# Designing a minibinder for E2 family protein E

The target is the bacterial E2 family protein E: MTLRRQFDLLPVDHEFLDEYGLSWETIVDGSQWVLIHDLPTPHGYNHTRVTAAIRIETGYPNTELNMVYFFPALARIDGKPIGATEAQQALDGKTYQRWSRHRTGENPWKIGRDHLGTHVILIEDWLEREFEKCPLA

The starting binder is: DDDDDRDDDFRLILRAIRLLRRLLRRVRMGGDDDDSPRDIRRIRAIRRFIKRLFDEMASENGKDDRFDEAKKLYDEVDDDVDNLDRRDLKPDPS

This is the structural model for those sequences.
């Protein structure tokens, strides 16, 4: 099984993904996407592992990365909704769940500092924070 | 401005330390499952990433008390990562 490499990442991003240690791909499907496979999820979600997809924006790294897209779709095991996850994205022959999360005034995208790796860390934090803000029943 | 930049770095570092603690907990509780080697690699990558952020911040912000607090938290987790490496230096032959 061959991992797809359909566009070049920045050297710092390629190095981060290799060191991070999950299988990853770069694909072109309307946009340029990074797929990170078998990402473990915290306790409380309906799946223990997901693929996380990240759209590489035109102008990145001078343009911020936004949101994350999961397959299969994540839901809480207690049935409570996860905010701003109702949108869907057709991608790689699958229907990904979009998590609409953005940089804020407290954590703005900083050109020269922020890269794919900082966004991946933020995604992991978004997954954890769901249960901090709304504890599992 | 420079103060805002320092605040953002601090929050990013704390998020990364929190993640690292949770990954370490998962490895410690997971026993012999197939995911431990991948989690250990992620732990090492995140530690290296945090150290790079500290080095960048230290050159800009060496007197910030929040930076000192984050450093203490990181040192605790860094010790835990080192202990994990020693535990996993001699895996079972297979």
């Amino acid at each position: 099984m061959t991992l797809r490499r359909q566009f070049d990442l920045l050297p710092v991003d390629h190095e981060f993904l290799d060191e991070y240690g999950l299988s990853w791909e770069t694909i072109v499907d309307g946009s340029q996407w990074v797929l990170i496979h078998d990402l473990p999820t915290p306790h409380g979600y309906n799946h223990t592992r997901v693929t996380a997809a990240i759209r590489i924006e035109t102008g990145y790294p001078n343009t911020e990365l936004n949101m994350v897209y999961f397959f299969p779709a994540l839901a809480r095991i207690d049935g409570k909704p996860i905010g701003a996850t109702e949108a869907q994205q057709a991608l790689d022959g699958k229907t990904y769940q979009r998590w609409s999360r953005h940089r804020t005034g407290e954590n703005p995208w900083k050109i020269g500092r922020d890269h794919l790796g900082t966004h991946v860390i933020l995604i992991e934090d978004w997954l954890e924070r769901e249960f901090e803000k709304c504890p599992l029943a | 401005d420079d103060d805002d930049d320092r605040d953002d770095d601090f929050r990013l570092i704390l998020r990364a330390i929190r993640l690292l603690r949770r990954l370490l907990r998962r490895v410690r509780m997971g026993g012999d499952d197939d995911d431990s080697p991948r989690d250990i690699r992620r732990i090492r990558a995140i530690r290296r990433f945090i150290k790079r952020l500290f080095d960048e911040m230290a050159s800009e912000n060496g007197k910030d008390d929040r930076f000192d607090e984050a450093k203490k938290l990181y040192d605790e987790v860094d010790d835990d990562v080192d202990n994990l490496d020693r535990r996993d230096l001699k895996p079972d032959p297979s």

All structures here are models, so every effect on binding is a prediction rather than a measurement.

## The binder's arginines and their partners

What happens when R22P and R41Q are made together? Binder R22, in helix 1, forms a salt bridge with target E128, while R41, in helix 2, hydrogen-bonds to the backbone of target D18. Computed binding goes down, and no reliable placement emerges. Proline may both remove the charge pair and distort the helix, but the mutations cannot be judged separately.

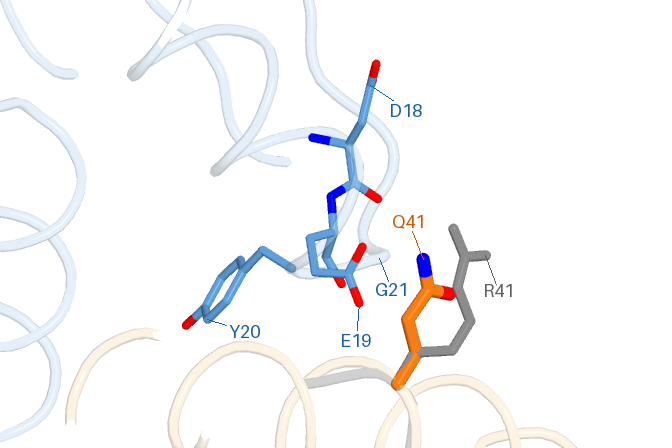
R41Q, overlaid on the parent's pose near target D18, E19 and Y20, with the old side chain gray, the new one orange and target residues blue. Here and below, any dashes link polar atoms that lie close in one sampled model; only those that persist from model to model count as bonds in the text.

How does R42Y fare alongside L53V? In helix 2, R42 rests against target Y20, L22 and P40 and pairs with E124, whereas L53 only grazes target R113. The calculation disfavors this candidate and leaves its position uncertain. Tyrosine cannot form the salt bridge, a plausible cost, though L53V may contribute.

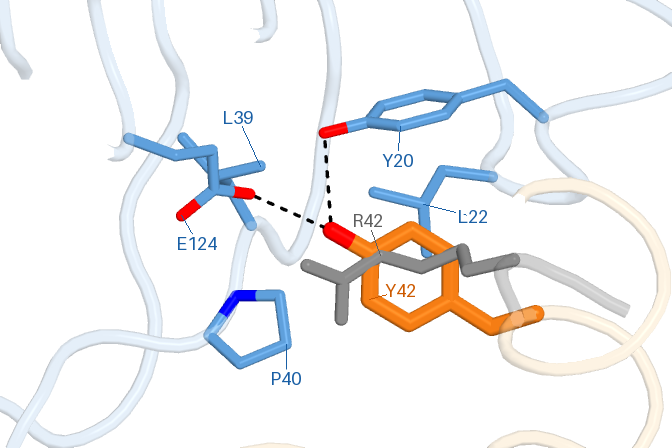
R42Y beside target Y20, L22, P40 and E124.

What about R42A alone? The same packing and E124 salt bridge are at stake. Predicted binding is reduced, again without a dependable pose. Alanine probably lacks both the reach and the charge this site uses.

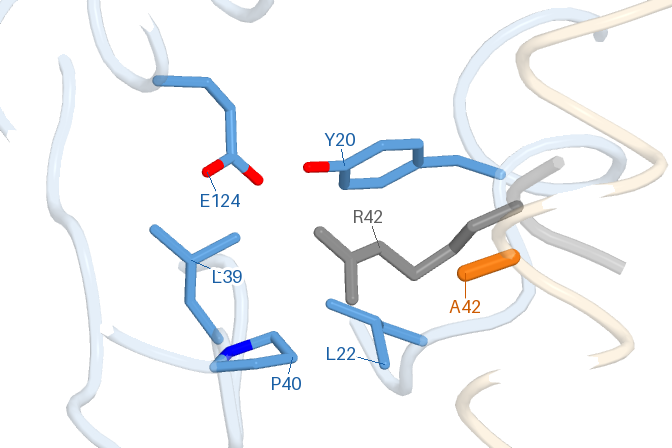
R42A with target Y20, L22, P40 and E124.

What do R41S and E56M do in helix 2? R41 bonds to the target's D18 backbone, and E56 scarcely reaches target R113. The modelled interaction gets stronger, and this candidate becomes the parent. S41 hydrogen-bonds to the backbone of target Y20, M56 lies against R113, and binder D35 and R38 gain contact with target P40, although binder R18 loses its bridge to target D125. Serine may let the helix sit closer while methionine adds nonpolar contact, but neither can take sole credit.

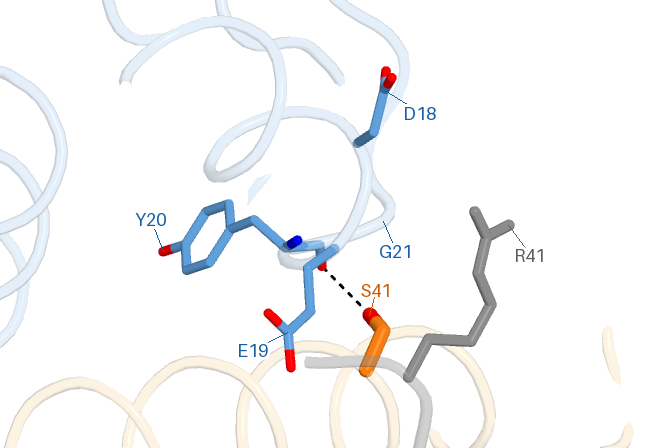
R41S next to target D18, E19, Y20 and G21.

## Along the helices

Does the length of the acid matter in D35E? Binder D35, in helix 2, touches target P40 and forms a salt bridge with target R49. Computed binding drops. Glutamate keeps the bridge but loses the P40 contact, and binder R22 switches from target E128 to D125. The shorter acid seems to fit better.

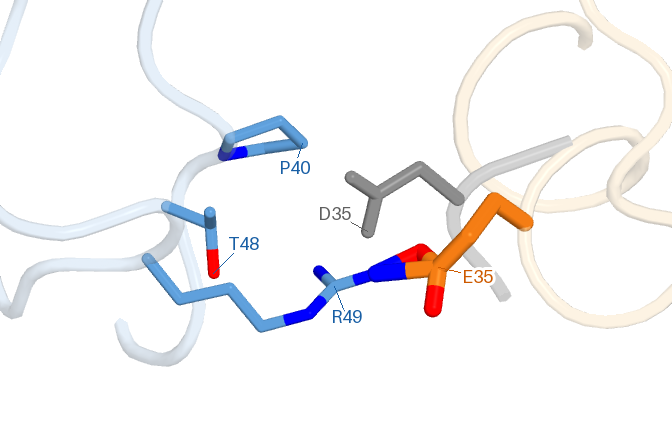
D35E near target P40, T48 and R49.

How does helix 1 respond to D2E with A16D? D2 has no lasting target contact, and A16 just brushes target I121. The pair is predicted to be damaging. Both positions touch about as little as before, but the binder loses the S41 hydrogen bond and the hold of D35 and R38 on target P40. A charge beside nonpolar I121 may shift the helices, though A16D is not tested alone.

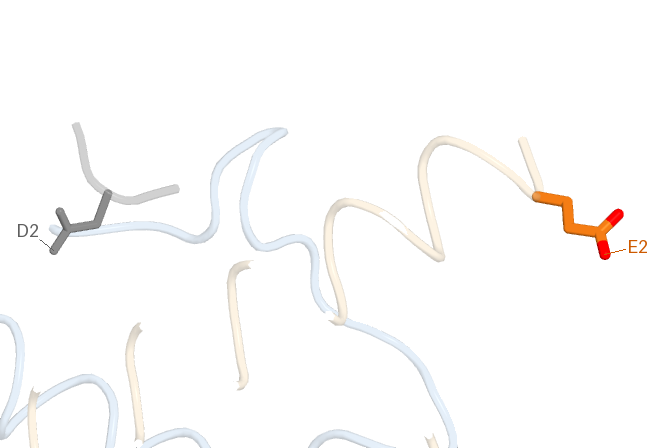
D2E, with the parent overlaid on the new pose and no target residue close enough to draw.

What follows from R38P? Binder R38, in helix 2, lies against target L22, D38 and P40, with a salt bridge and a backbone hydrogen bond to D38. The modelled interaction gets weaker. Proline makes no steady contact, and binder D35 and S41 lose their partners too. Removing the long side chain and straining the helix could both loosen this region.

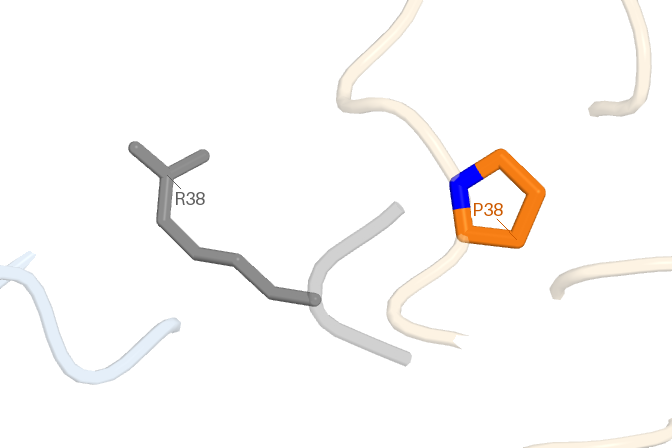
R38P, with the parent overlaid on the new pose and no target residue within drawing range.

## The surface around target Y20, I121 and D125

What is the effect of L12Q with R42Y? Binder L12, in helix 1, contacts target L122, and R42 still spans target Y20, L22, P40 and E124. Computed binding goes down sharply, with no trustworthy pose. A nonpolar contact and a salt bridge are both put at risk, so either mutation could be responsible.

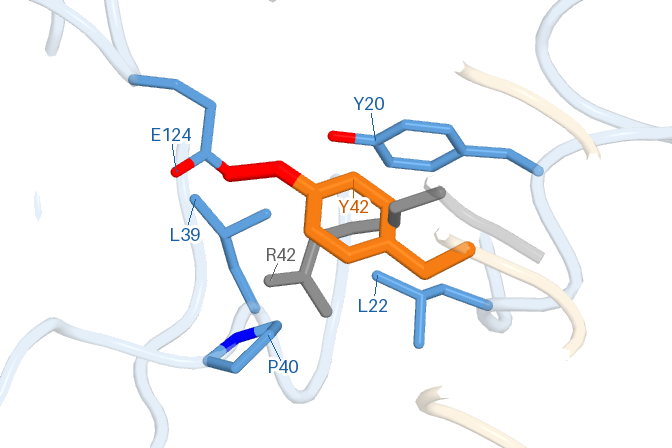
R42Y among target Y20, L22, P40 and E124.

What does S41A change? The binder's serine hydrogen-bonds to the backbone of target Y20. Predicted binding is greatly reduced, and the binder has no convincing placement. Alanine is similarly small but lacks the hydroxyl, suggesting that a hydrogen bond to the target backbone, which the original arginine also made, matters here.

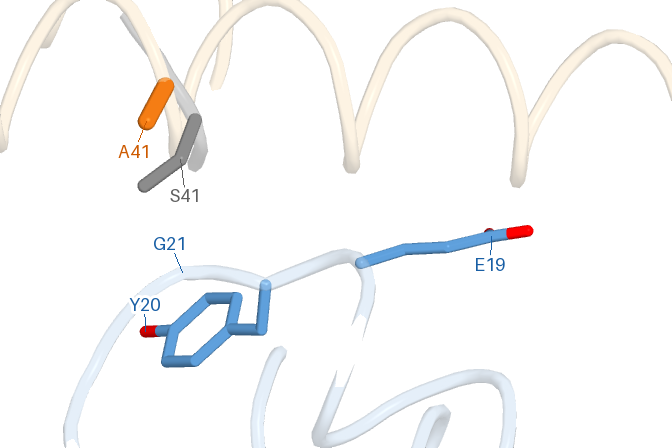
S41A beside target E19, Y20 and G21.

How does R42A behave now that the parent has S41 and M56? R42 retains its contacts with target Y20, L22 and P40 and its bridge to E124. The mutation is strongly disfavored by the calculation, leaving the pose unresolved. The same direction in both parents supports R42 as an anchor.

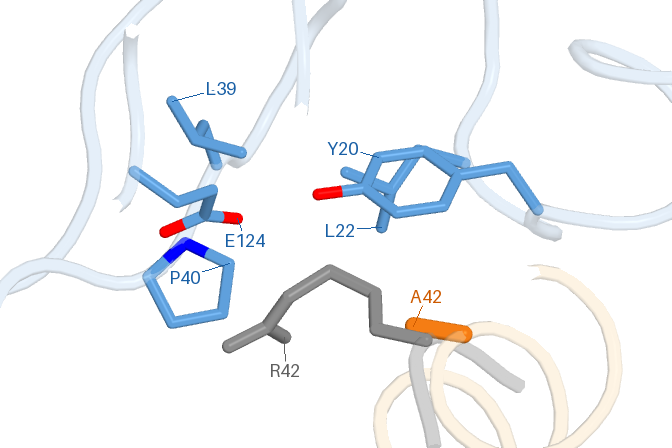
R42A facing target Y20, L22, P40 and E124.

What does I46D do to helix 2? Binder I46 sits against target I121. The modelled interaction gets much weaker, and no secure pose is found. Aspartate would bury a charge on a nonpolar patch near the target's acidic E124, which probably explains the loss.

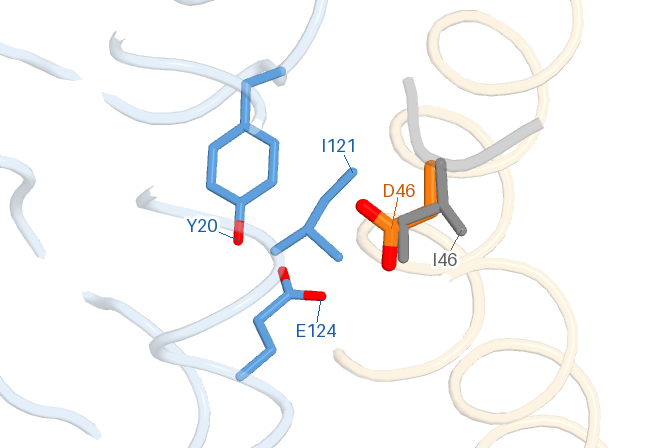
I46D near target Y20, I121 and E124.

How does R15P play out in helix 1? Binder R15 touches target D125 and R129 and pairs with E132, although R129 shares its positive charge. Computed binding falls. Proline keeps only the D125 contact, and binder S41 loses its hydrogen bond. The missing salt bridge and likely helix strain seem to outweigh any relief from repulsion.

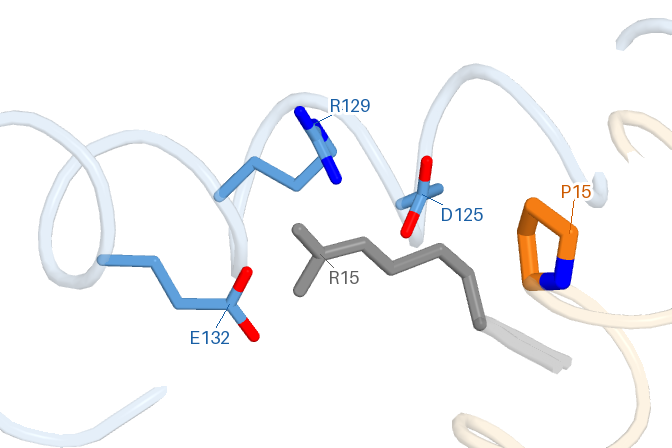
R15P with target D125, R129 and E132.

What comes of A45N? Binder A45, in helix 2, nestles against target E19 and Y20. The mutation is predicted to be highly damaging, and the binder's placement becomes uncertain. The helix probably passes too close to the target here for a larger, polar side chain.

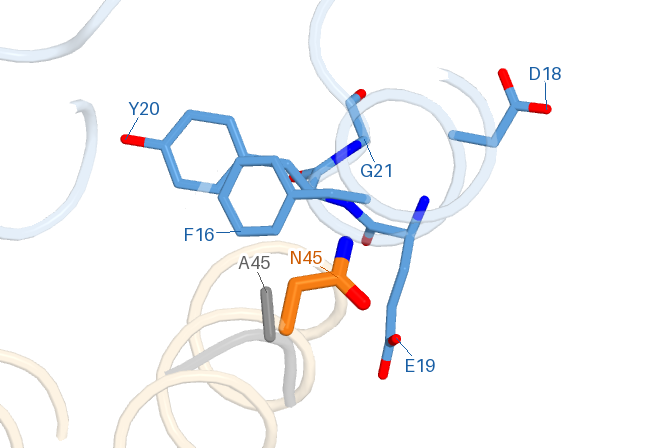
A45N, overlaid on the parent's pose by target F16, E19 and Y20.

## The rim and the nonpolar center

Does R28K make a difference? Binder R28, in helix 1, has no steady contact with the target. Predicted binding is improved, and the mutation is carried forward in a new parent. Lysine makes no steady contact either. Binder R11 gains contact with target E106, while binder R18 comes near the like-charged target R129. These shifts do not clearly explain the gain.

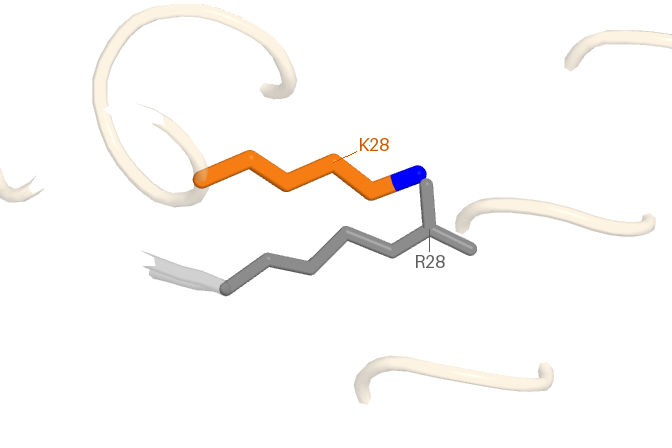
R28K, with no target residue near enough to draw.

What does the same substitution do in R38K? In this parent, binder R38 lies across target L22, D38 and P40, close to the positive target R49. Computed binding goes down steeply. Lysine keeps L22, stays near R49 and forms a salt bridge with D38, but no longer packs against D38 or P40. Binder I46 also loses target I121, and binder D5 its hydrogen bond to target K110. Arginine's broad, flat tip apparently supplies something that charge alone cannot.

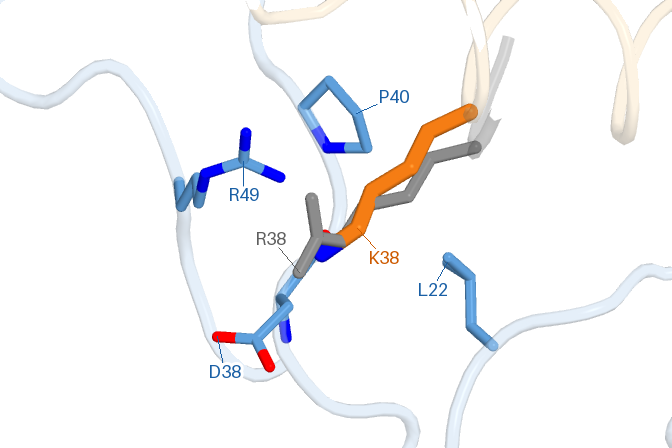
R38K amid target L22, D38, P40 and R49.

How does S94Q affect the design? S94, in the binder's terminal loop, makes no sustained target contact. Predicted binding is essentially unchanged, and the parent is kept. Glutamine also stays clear of the target, which may be why it is tolerated, even though the bonds from binder D5 to target K110 and binder R48 to target E15 drop out.

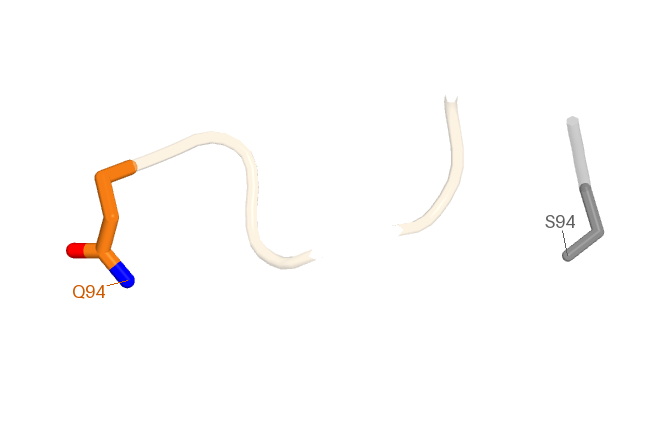
S94Q, with the parent overlaid on the new pose and no target residue close enough to show.

What happens with F49V? Binder F49, in helix 2, presses against target F16, G117, T118 and I121. The modelled interaction gets much stronger, and the mutation is kept. Valine gives up T118 but retains the others. Binder A16 now packs against target I121, A45 reaches target F16, and R42 gains a backbone-to-backbone hydrogen bond with target Y20. The smaller nonpolar side chain probably lets both helices settle closer.

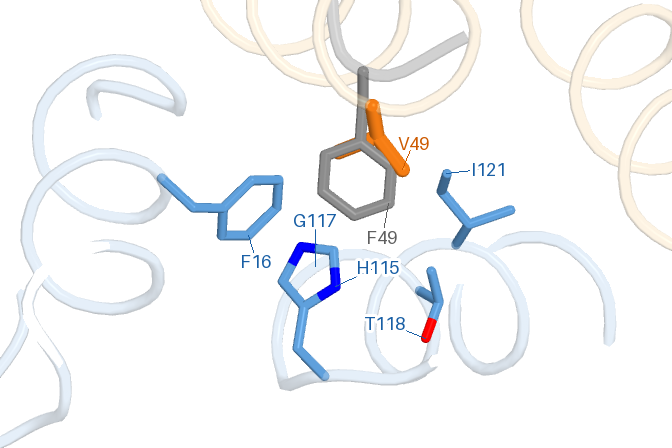
F49V with target F16, G117, T118 and I121.

## What the target wants from a binder

The best design carries R28K, R41S, F49V and E56M. Its predicted binding is far better than the starting binder's, and its interface is modelled with confidence.

Its sequence is: DDDDDRDDDFRLILRAIRLLRRLLRRVKMGGDDDDSPRDISRIRAIRRVIKRLFDMMASENGKDDRFDEAKKLYDEVDDDVDNLDRRDLKPDPS

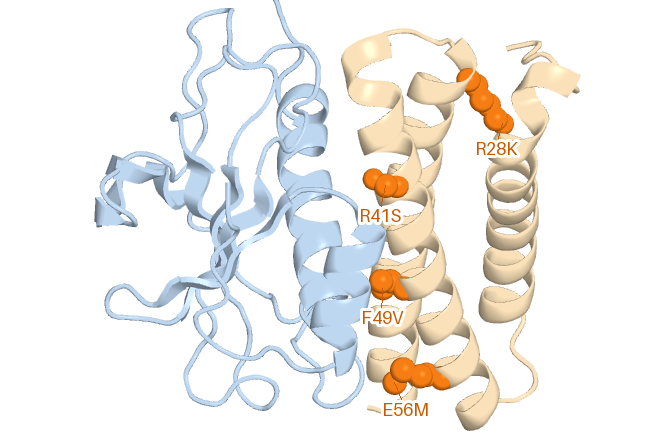
The final complex, with the target pale blue, the binder pale orange and side chains that differ from the start as orange spheres.

The predictions favor a compact nonpolar center over target F16, Y20, G117 and I121. On the binder, that means a small residue at 45, a hydrophobic one at 46 and valine rather than phenylalanine at 49, with A16 and L19 also covering target I121.

Beside this center, the calculations favor binder R42, which combines packing with a bridge to target E124, and R38 against target L22 and P40. They prefer serine to alanine at binder position 41, facing the target's Y20 backbone, and aspartate to glutamate at 35, facing target R49. Around the rim, binder R15, R18, R22 and R26 meet the target's acidic D125, E128 and E132, while binder D9 pairs with target K110 and R113, though most of these are not tested individually.

The predictions argue against proline in the contacting helices, charged or larger polar residues in the center, and assuming that lysine can stand in for an arginine that packs against the target.